Biochemist: The target is the copper chaperone CopZ: MRTMKKAVFQMEPFSCPSCVKKIEGALARANGVQKVKVLFHSNKVRVEFDEAIVAANDLQELIEKLGYPVLSLKVA

The starting nanobody, numbered sequentially along its chain: EVQLVESGGGLVQPGGSLRLSCAASGRTDSINRMAWFRQAPGQEREFVAGIKIITDRTLYADSVRGRFTNSRDNSKNTLYLQMNSLRAEDTAVYYCAARNPLNKKDDFEVAEMNYWGQGTLVTVSS

Structure prediction before any mutation:
């Protein structure tokens, strides 16, 4: 049984390139996160994660703690 | 396969303070929540204070807000509960609990917790 999931976070428009590194760095350091991609022009953050180790809502809270509001979350 | 061991309980006068500890061992990398619950005689087990591991965000029951502080030592996998301004109604067995993220709906419901310690007794009496 697979526990790997993909989450896509819809973000408010990014205003600076440094947002990309800050978000990617914080998410990459989180236990259970395999891949992170900030889609700067689409205002999305894509994360592959192990749902047995971390919940998608936990990752949303981490992004928001950094100061970046999340508008919506889809998990597949 | 997670073991939780509480310590720090005891007898204290009203207005006093105690610090409880909960040491976690085993597969602690699968835990996304840790919490304290308590149970007084004849009562159901109730939530006291909780912590969300990834953000260190703490939540408190209204009855303890401002008096109890939840904290965690990342290097020791240890959860602490600092209890100040203790009252007689705080008398209970205090339990440490932990959960993993899989198939869970609520953050700090008794039914959602996967692992429990044996408890430590706190008695507040003059």
């Amino acid at each position: 049984m697979r526990t790997m999931k993909k989450a896509v976070f819809q973000m408010e428009p990014f205003s600076c390139p440094s947002c990309v590194k800050k978000i990617e760095g914080a998410l990459a350091r989180a236990n259970g996160v395999q891949k992170v991609k900030v889609l700067f022009h689409s205002n999305k953050v894509r994360v592959e994660f192990d749902e047995a180790i971390v919940a998608a809502n936990d990752l949303q809270e981490l992004i928001e703690k950094l100061g970046y509001p999340v508008l919506s979350l889809k998990v597949a | 396969e997670v073991q939780l061991v509480e310590s720090g309980g005891g007898l204290v006068q009203p207005g006093g303070s105690l610090r409880l500890s909960c040491a976690a061992s085993g597969r602690t990398d699968s835990i996304n929540r840790m919490a304290w619950f308590r149970q007084a005689p004849g009562q159901e087990r109730e939530f006291v204070a909780g912590i969300k591991i990834i953000t260190d965000r703490t939540l408190y029951a209204d009855s303890v807000r401002g008096r109890f502080t939840n904290s965690r030592d990342n290097s020791k996998n240890t959860l602490y509960l600092q209890m100040n301004s203790l009252r007689a109604e705080d008398t209970a067995v205090y339990y440490c609990a932990a959960r993993n993220p899989l198939n869970k709906k609520d953050d700090f419901e008794v039914a959602e917790m996967n692992y429990w310690g044996q408890g430590t007794l706190v008695t507040v009496s003059s």

Structural biologist: All structures and binding outcomes here are computed estimates, and none has been measured.

Biochemist: What does D29T do in the binder's CDR1?

Structural biologist: Predicted binding is essentially unchanged. Aspartate and threonine both just graze target N31 and I53, so the charge seems to matter little. The starting design stays.

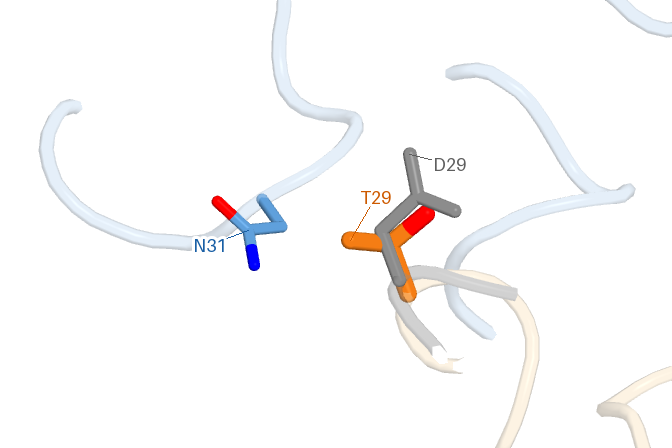
D29T near target N31, with the old side chain gray, the new one orange and the target blue. Here and below, any dashes link polar atoms that lie close in one sampled model; the discussion ignores those that don't recur across predictions.

Biochemist: And R33I/L102I, in CDR1 and CDR3?

Structural biologist: That pair is predicted to bind worse. Binder R33 forms a salt bridge with target D58, and binder L102 rests against target E51. Isoleucine cannot make that bridge, but the variant's pose is uncertain and either edit could be responsible.

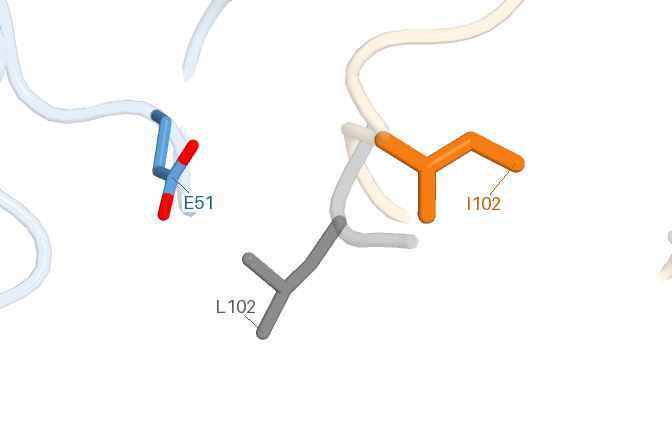
L102I near target E51, laid onto the earlier design's pose.

Biochemist: What about D29Q?

Structural biologist: Again the prediction hardly moves. Glutamine is longer, yet it too only brushes target N31 and I53, so D29 remains.

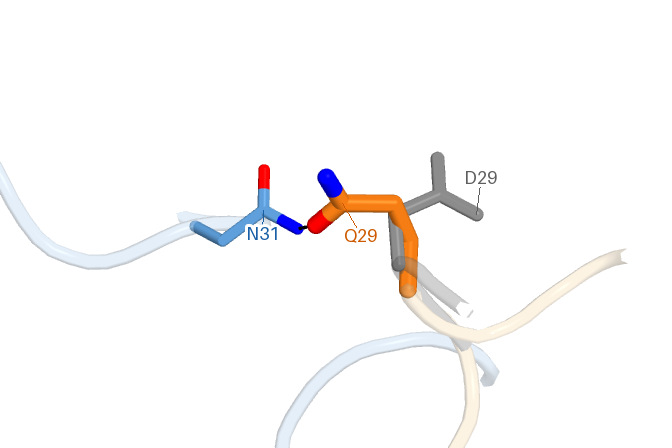
D29Q beside target N31.

Biochemist: How does S30T/R57T fare?

Structural biologist: It is predicted to bind better and becomes the best design so far. Binder position 30 skims target A52 either way, while CDR2 position 57 trades a faint contact with target E61 for one with K65. Binder N103 gains a hydrogen bond to target N57, and binder L102 loses its packing on target E51. Neither edit can be credited alone.

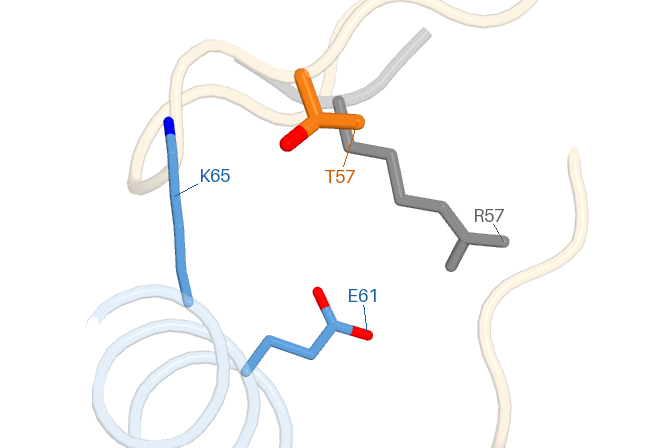
R57T with target E61 and K65.

Biochemist: Next is I54V, in CDR2.

Structural biologist: The model has it binding better, so it carries forward. Isoleucine lies against target A30, D58 and L62; valine, one carbon smaller, keeps only D58 and L62. It may sit more comfortably against this helix while staying nonpolar beside the leucine.

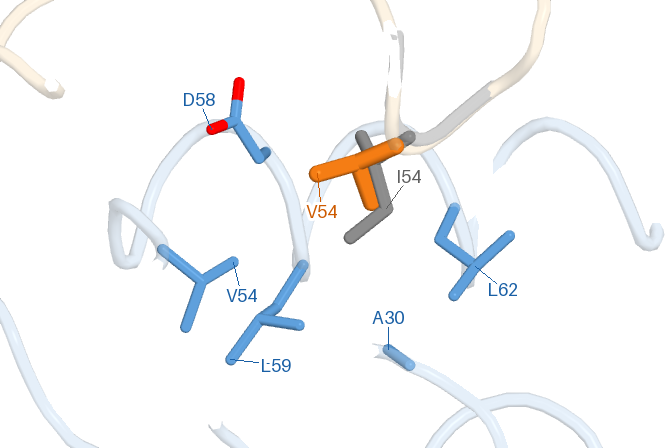
Binder I54V among target A30, V54, D58, L59 and L62.

Biochemist: What happens with T30S/P101N?

Structural biologist: It is predicted to bind far worse. In the best design so far, binder T30 grazes target A52, and CDR3's P101 covers the target loop from A52 to A55. Losing proline's rigid ring might unsettle that fit, but there is no reliable pose to check.

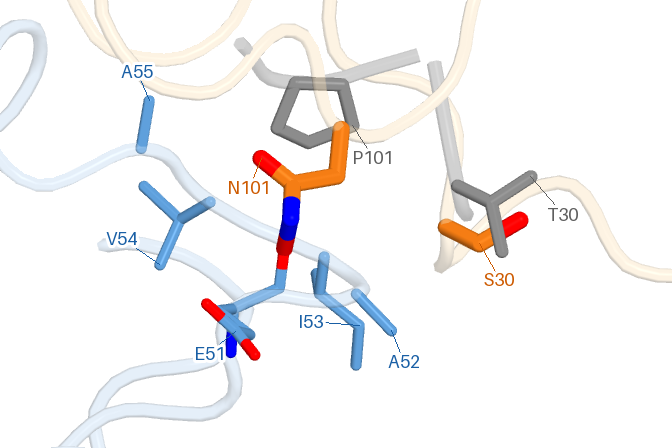
P101N and T30S, with target E51 through A55.

Biochemist: And T30S/I31L, both in CDR1?

Structural biologist: This one is expected to bind worse. Serine skims target A52 as threonine does, and binder residue 31 has no lasting contact in either form. The backbone of binder D29 even gains a hydrogen bond to target N31, so the contacts don't explain the loss.

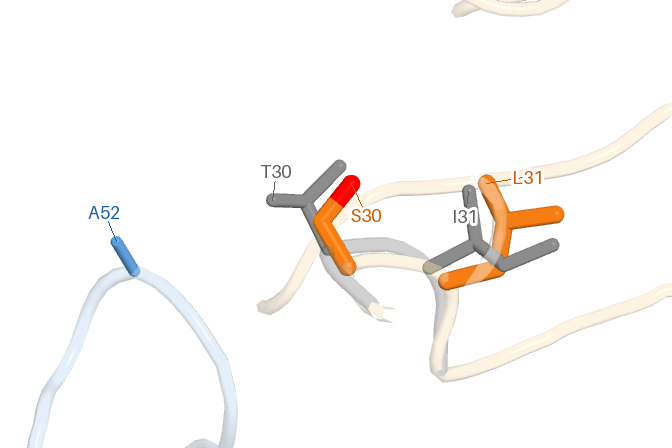
T30S and I31L, with target A52.

Biochemist: What does P101N do alone?

Structural biologist: It is predicted to bind far worse, and P101 stays. Where proline only packs, asparagine hydrogen-bonds to the backbone of target E51 and V54, pairs backbone to backbone with A52, and still lies against I53 through A55. Binder N32 also bonds to the backbone of target I53, and binder L102 settles on target A52. These extra contacts leave the drop unexplained.

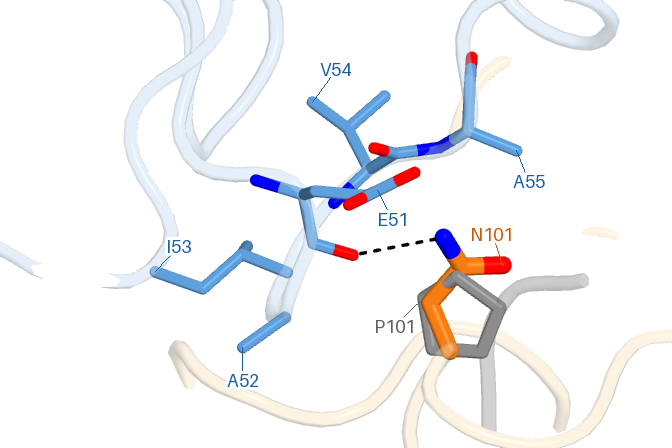
P101N along target E51 through A55.

Biochemist: How about R33G/T55V?

Structural biologist: The prediction is that it binds worse. Glycine gives up the salt bridge to target D58. In CDR2, valine preserves threonine's packing on target E61 and L62 and its backbone hydrogen bond to K65. The missing bridge is the likelier cause, though the edits aren't separated.

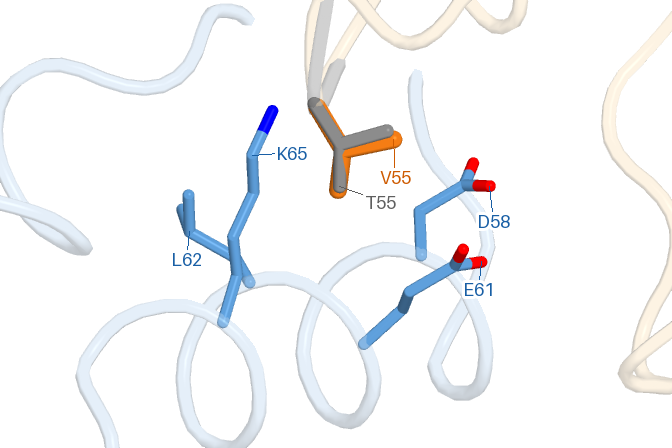
T55V with target D58, E61, L62 and K65.

Biochemist: And P101F?

Structural biologist: Phenylalanine is predicted to bind far worse, with no dependable pose. Proline fits closely against target A52 through A55, and a large aromatic ring may not find room there.

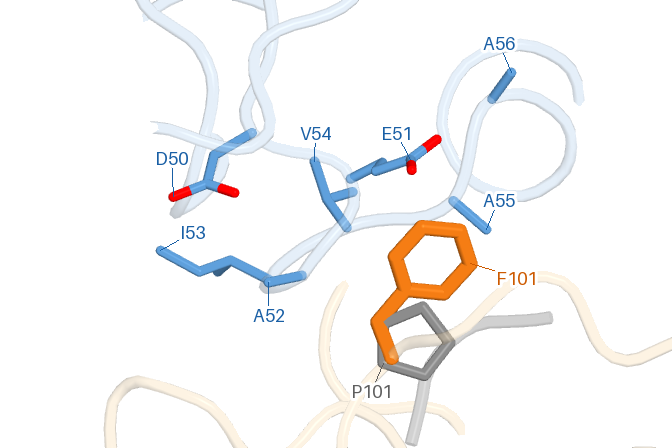
P101F beside target D50 through A56.

Biochemist: What comes of T30S/K52Q?

Structural biologist: The pair is modelled as binding far worse, and its placement is uncertain. CDR2's K52 forms a salt bridge with target E61, which neutral glutamine cannot reproduce. That is a plausible cause, but binder T30, at the edge of target A52, changes too.

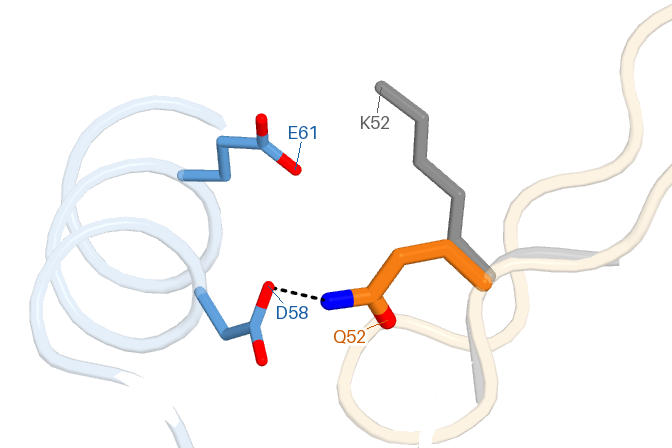
K52Q near target D58 and E61.

Biochemist: What about D29Y/L102F?

Structural biologist: Together they are predicted to bind worse. Tyrosine presses on target I53, which aspartate only brushes. Phenylalanine lies against target E51 and A52, whereas leucine by now just grazes A55. The added packing brings no benefit, and the contacts don't show why.

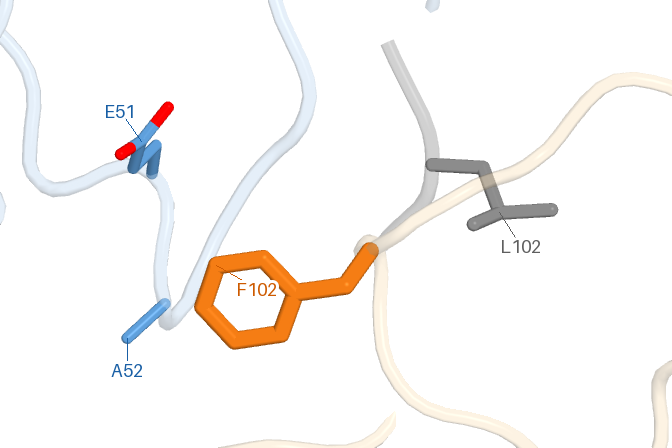
L102F with target E51 and A52.

Biochemist: And P101N/N114D, both in CDR3?

Structural biologist: This is predicted to bind better and becomes the best design so far. Asparagine keeps proline's packing on target A52 through A55 and adds hydrogen bonds to the backbone of E51 and A52. Binder N32 again bonds to the backbone of target I53, and binder L102 meets target A52.

Since P101N alone fares so poorly, N114D makes the difference in this pairing, yet position 114 has no stable target contact before or after. It might influence CDR3's shape, but the contacts can't tell us.

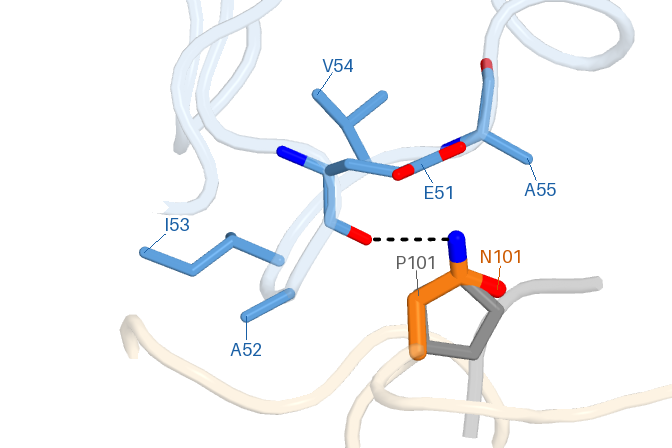
P101N against target E51 through A55.

Biochemist: How does V54T/T55I turn out?

Structural biologist: It is expected to bind far worse, without a trustworthy pose. Binder V54 sits on target D58 and L62, and binder T55 on target E61 and L62. A hydroxyl at 54 or extra bulk at 55 could spoil that packing.

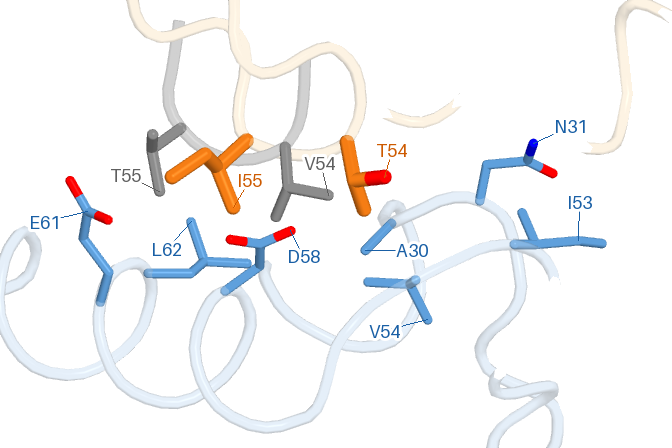
Binder V54T and T55I, with target A30, N31, I53, V54, D58, E61 and L62.

Biochemist: What does D56G do in CDR2?

Structural biologist: Predicted binding stays about level, so D56 is kept. Both residues make only glancing contact with target K65. Binder T55 and T57 gain hydrogen bonds to target E61, and T57 another to K65, with no clear benefit.

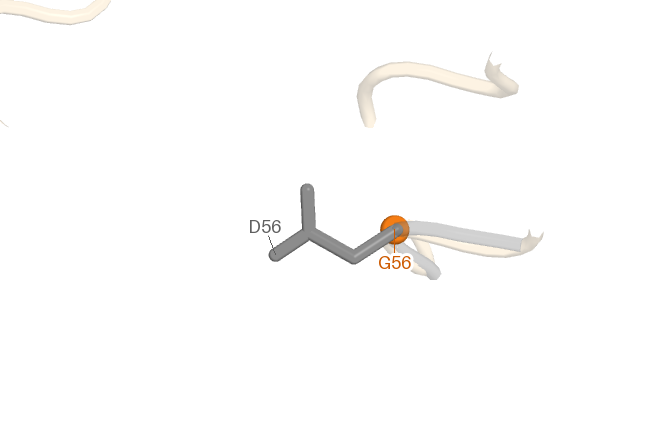
D56G, with no target residue close enough to draw.

Biochemist: And T30S/V54I?

Structural biologist: That is predicted to bind far worse. Binder T30 now packs on target I53, while serine merely skims N31, A52 and I53. Isoleucine lies on target A30, N31, V54 and D58, losing valine's contact with L62. The backbone of binder D29 gains a hydrogen bond to target N31, but binder N101 comes away from target I53. The result fits the earlier preference for valine, though both edits may contribute.

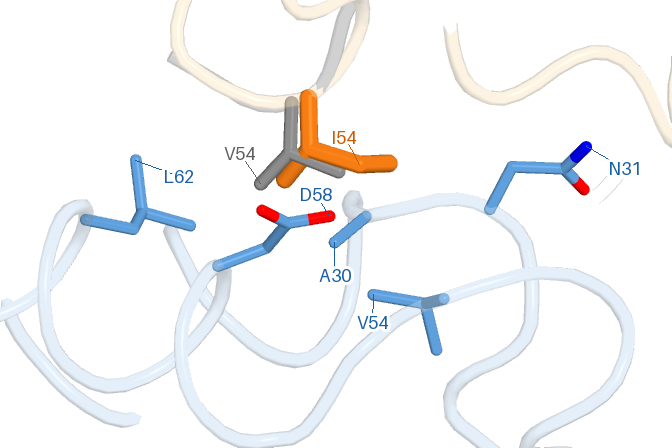
Binder V54I among target A30, N31, V54, D58 and L62.

Biochemist: Which design is best overall?

Structural biologist: The one carrying S30T/I54V/R57T/P101N/N114D. It is predicted to bind far better than the start, with a confidently modelled interface: EVQLVESGGGLVQPGGSLRLSCAASGRTDTINRMAWFRQAPGQEREFVAGIKIVTDTTLYADSVRGRFTNSRDNSKNTLYLQMNSLRAEDTAVYYCAARNNLNKKDDFEVAEMDYWGQGTLVTVSS

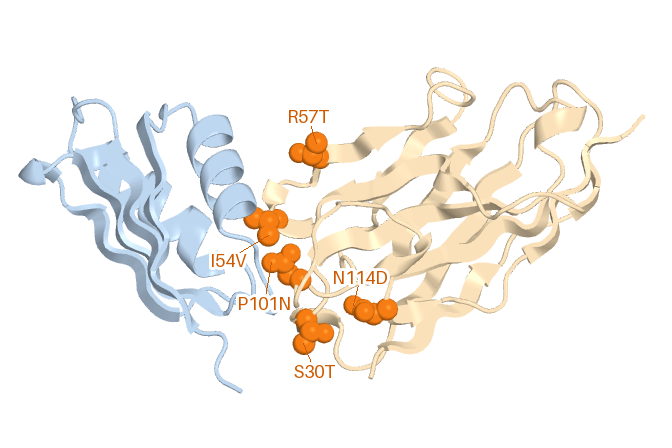
The whole final complex, target pale blue and binder pale orange, with side chains that differ from the start as orange spheres.

Biochemist: So what does this target want from a binder?

Structural biologist: Along the target helix, the predictions favor positive charges facing the acids: binder R33 at target D58, supported by a hydrogen bond from binder N32, and binder K52 at target E61. They also favor compact side chains against target L62, namely binder V54 and T55, the latter bonding through its backbone to target K65.

At the target's E51 to A55 loop, they favor modest side chains and backbone hydrogen bonds. Binder N32, N101 and L102 supply those bonds, and binder T30 packs on target I53. Asparagine at 101 is favored only with D114; otherwise proline is preferred.

The predictions argue against phenylalanine at binder position 101 and isoleucine at 54. Variants that remove either salt bridge or restore serine at 30 also fare worse, though always alongside another edit. More contacts alone are no guarantee of better predicted binding.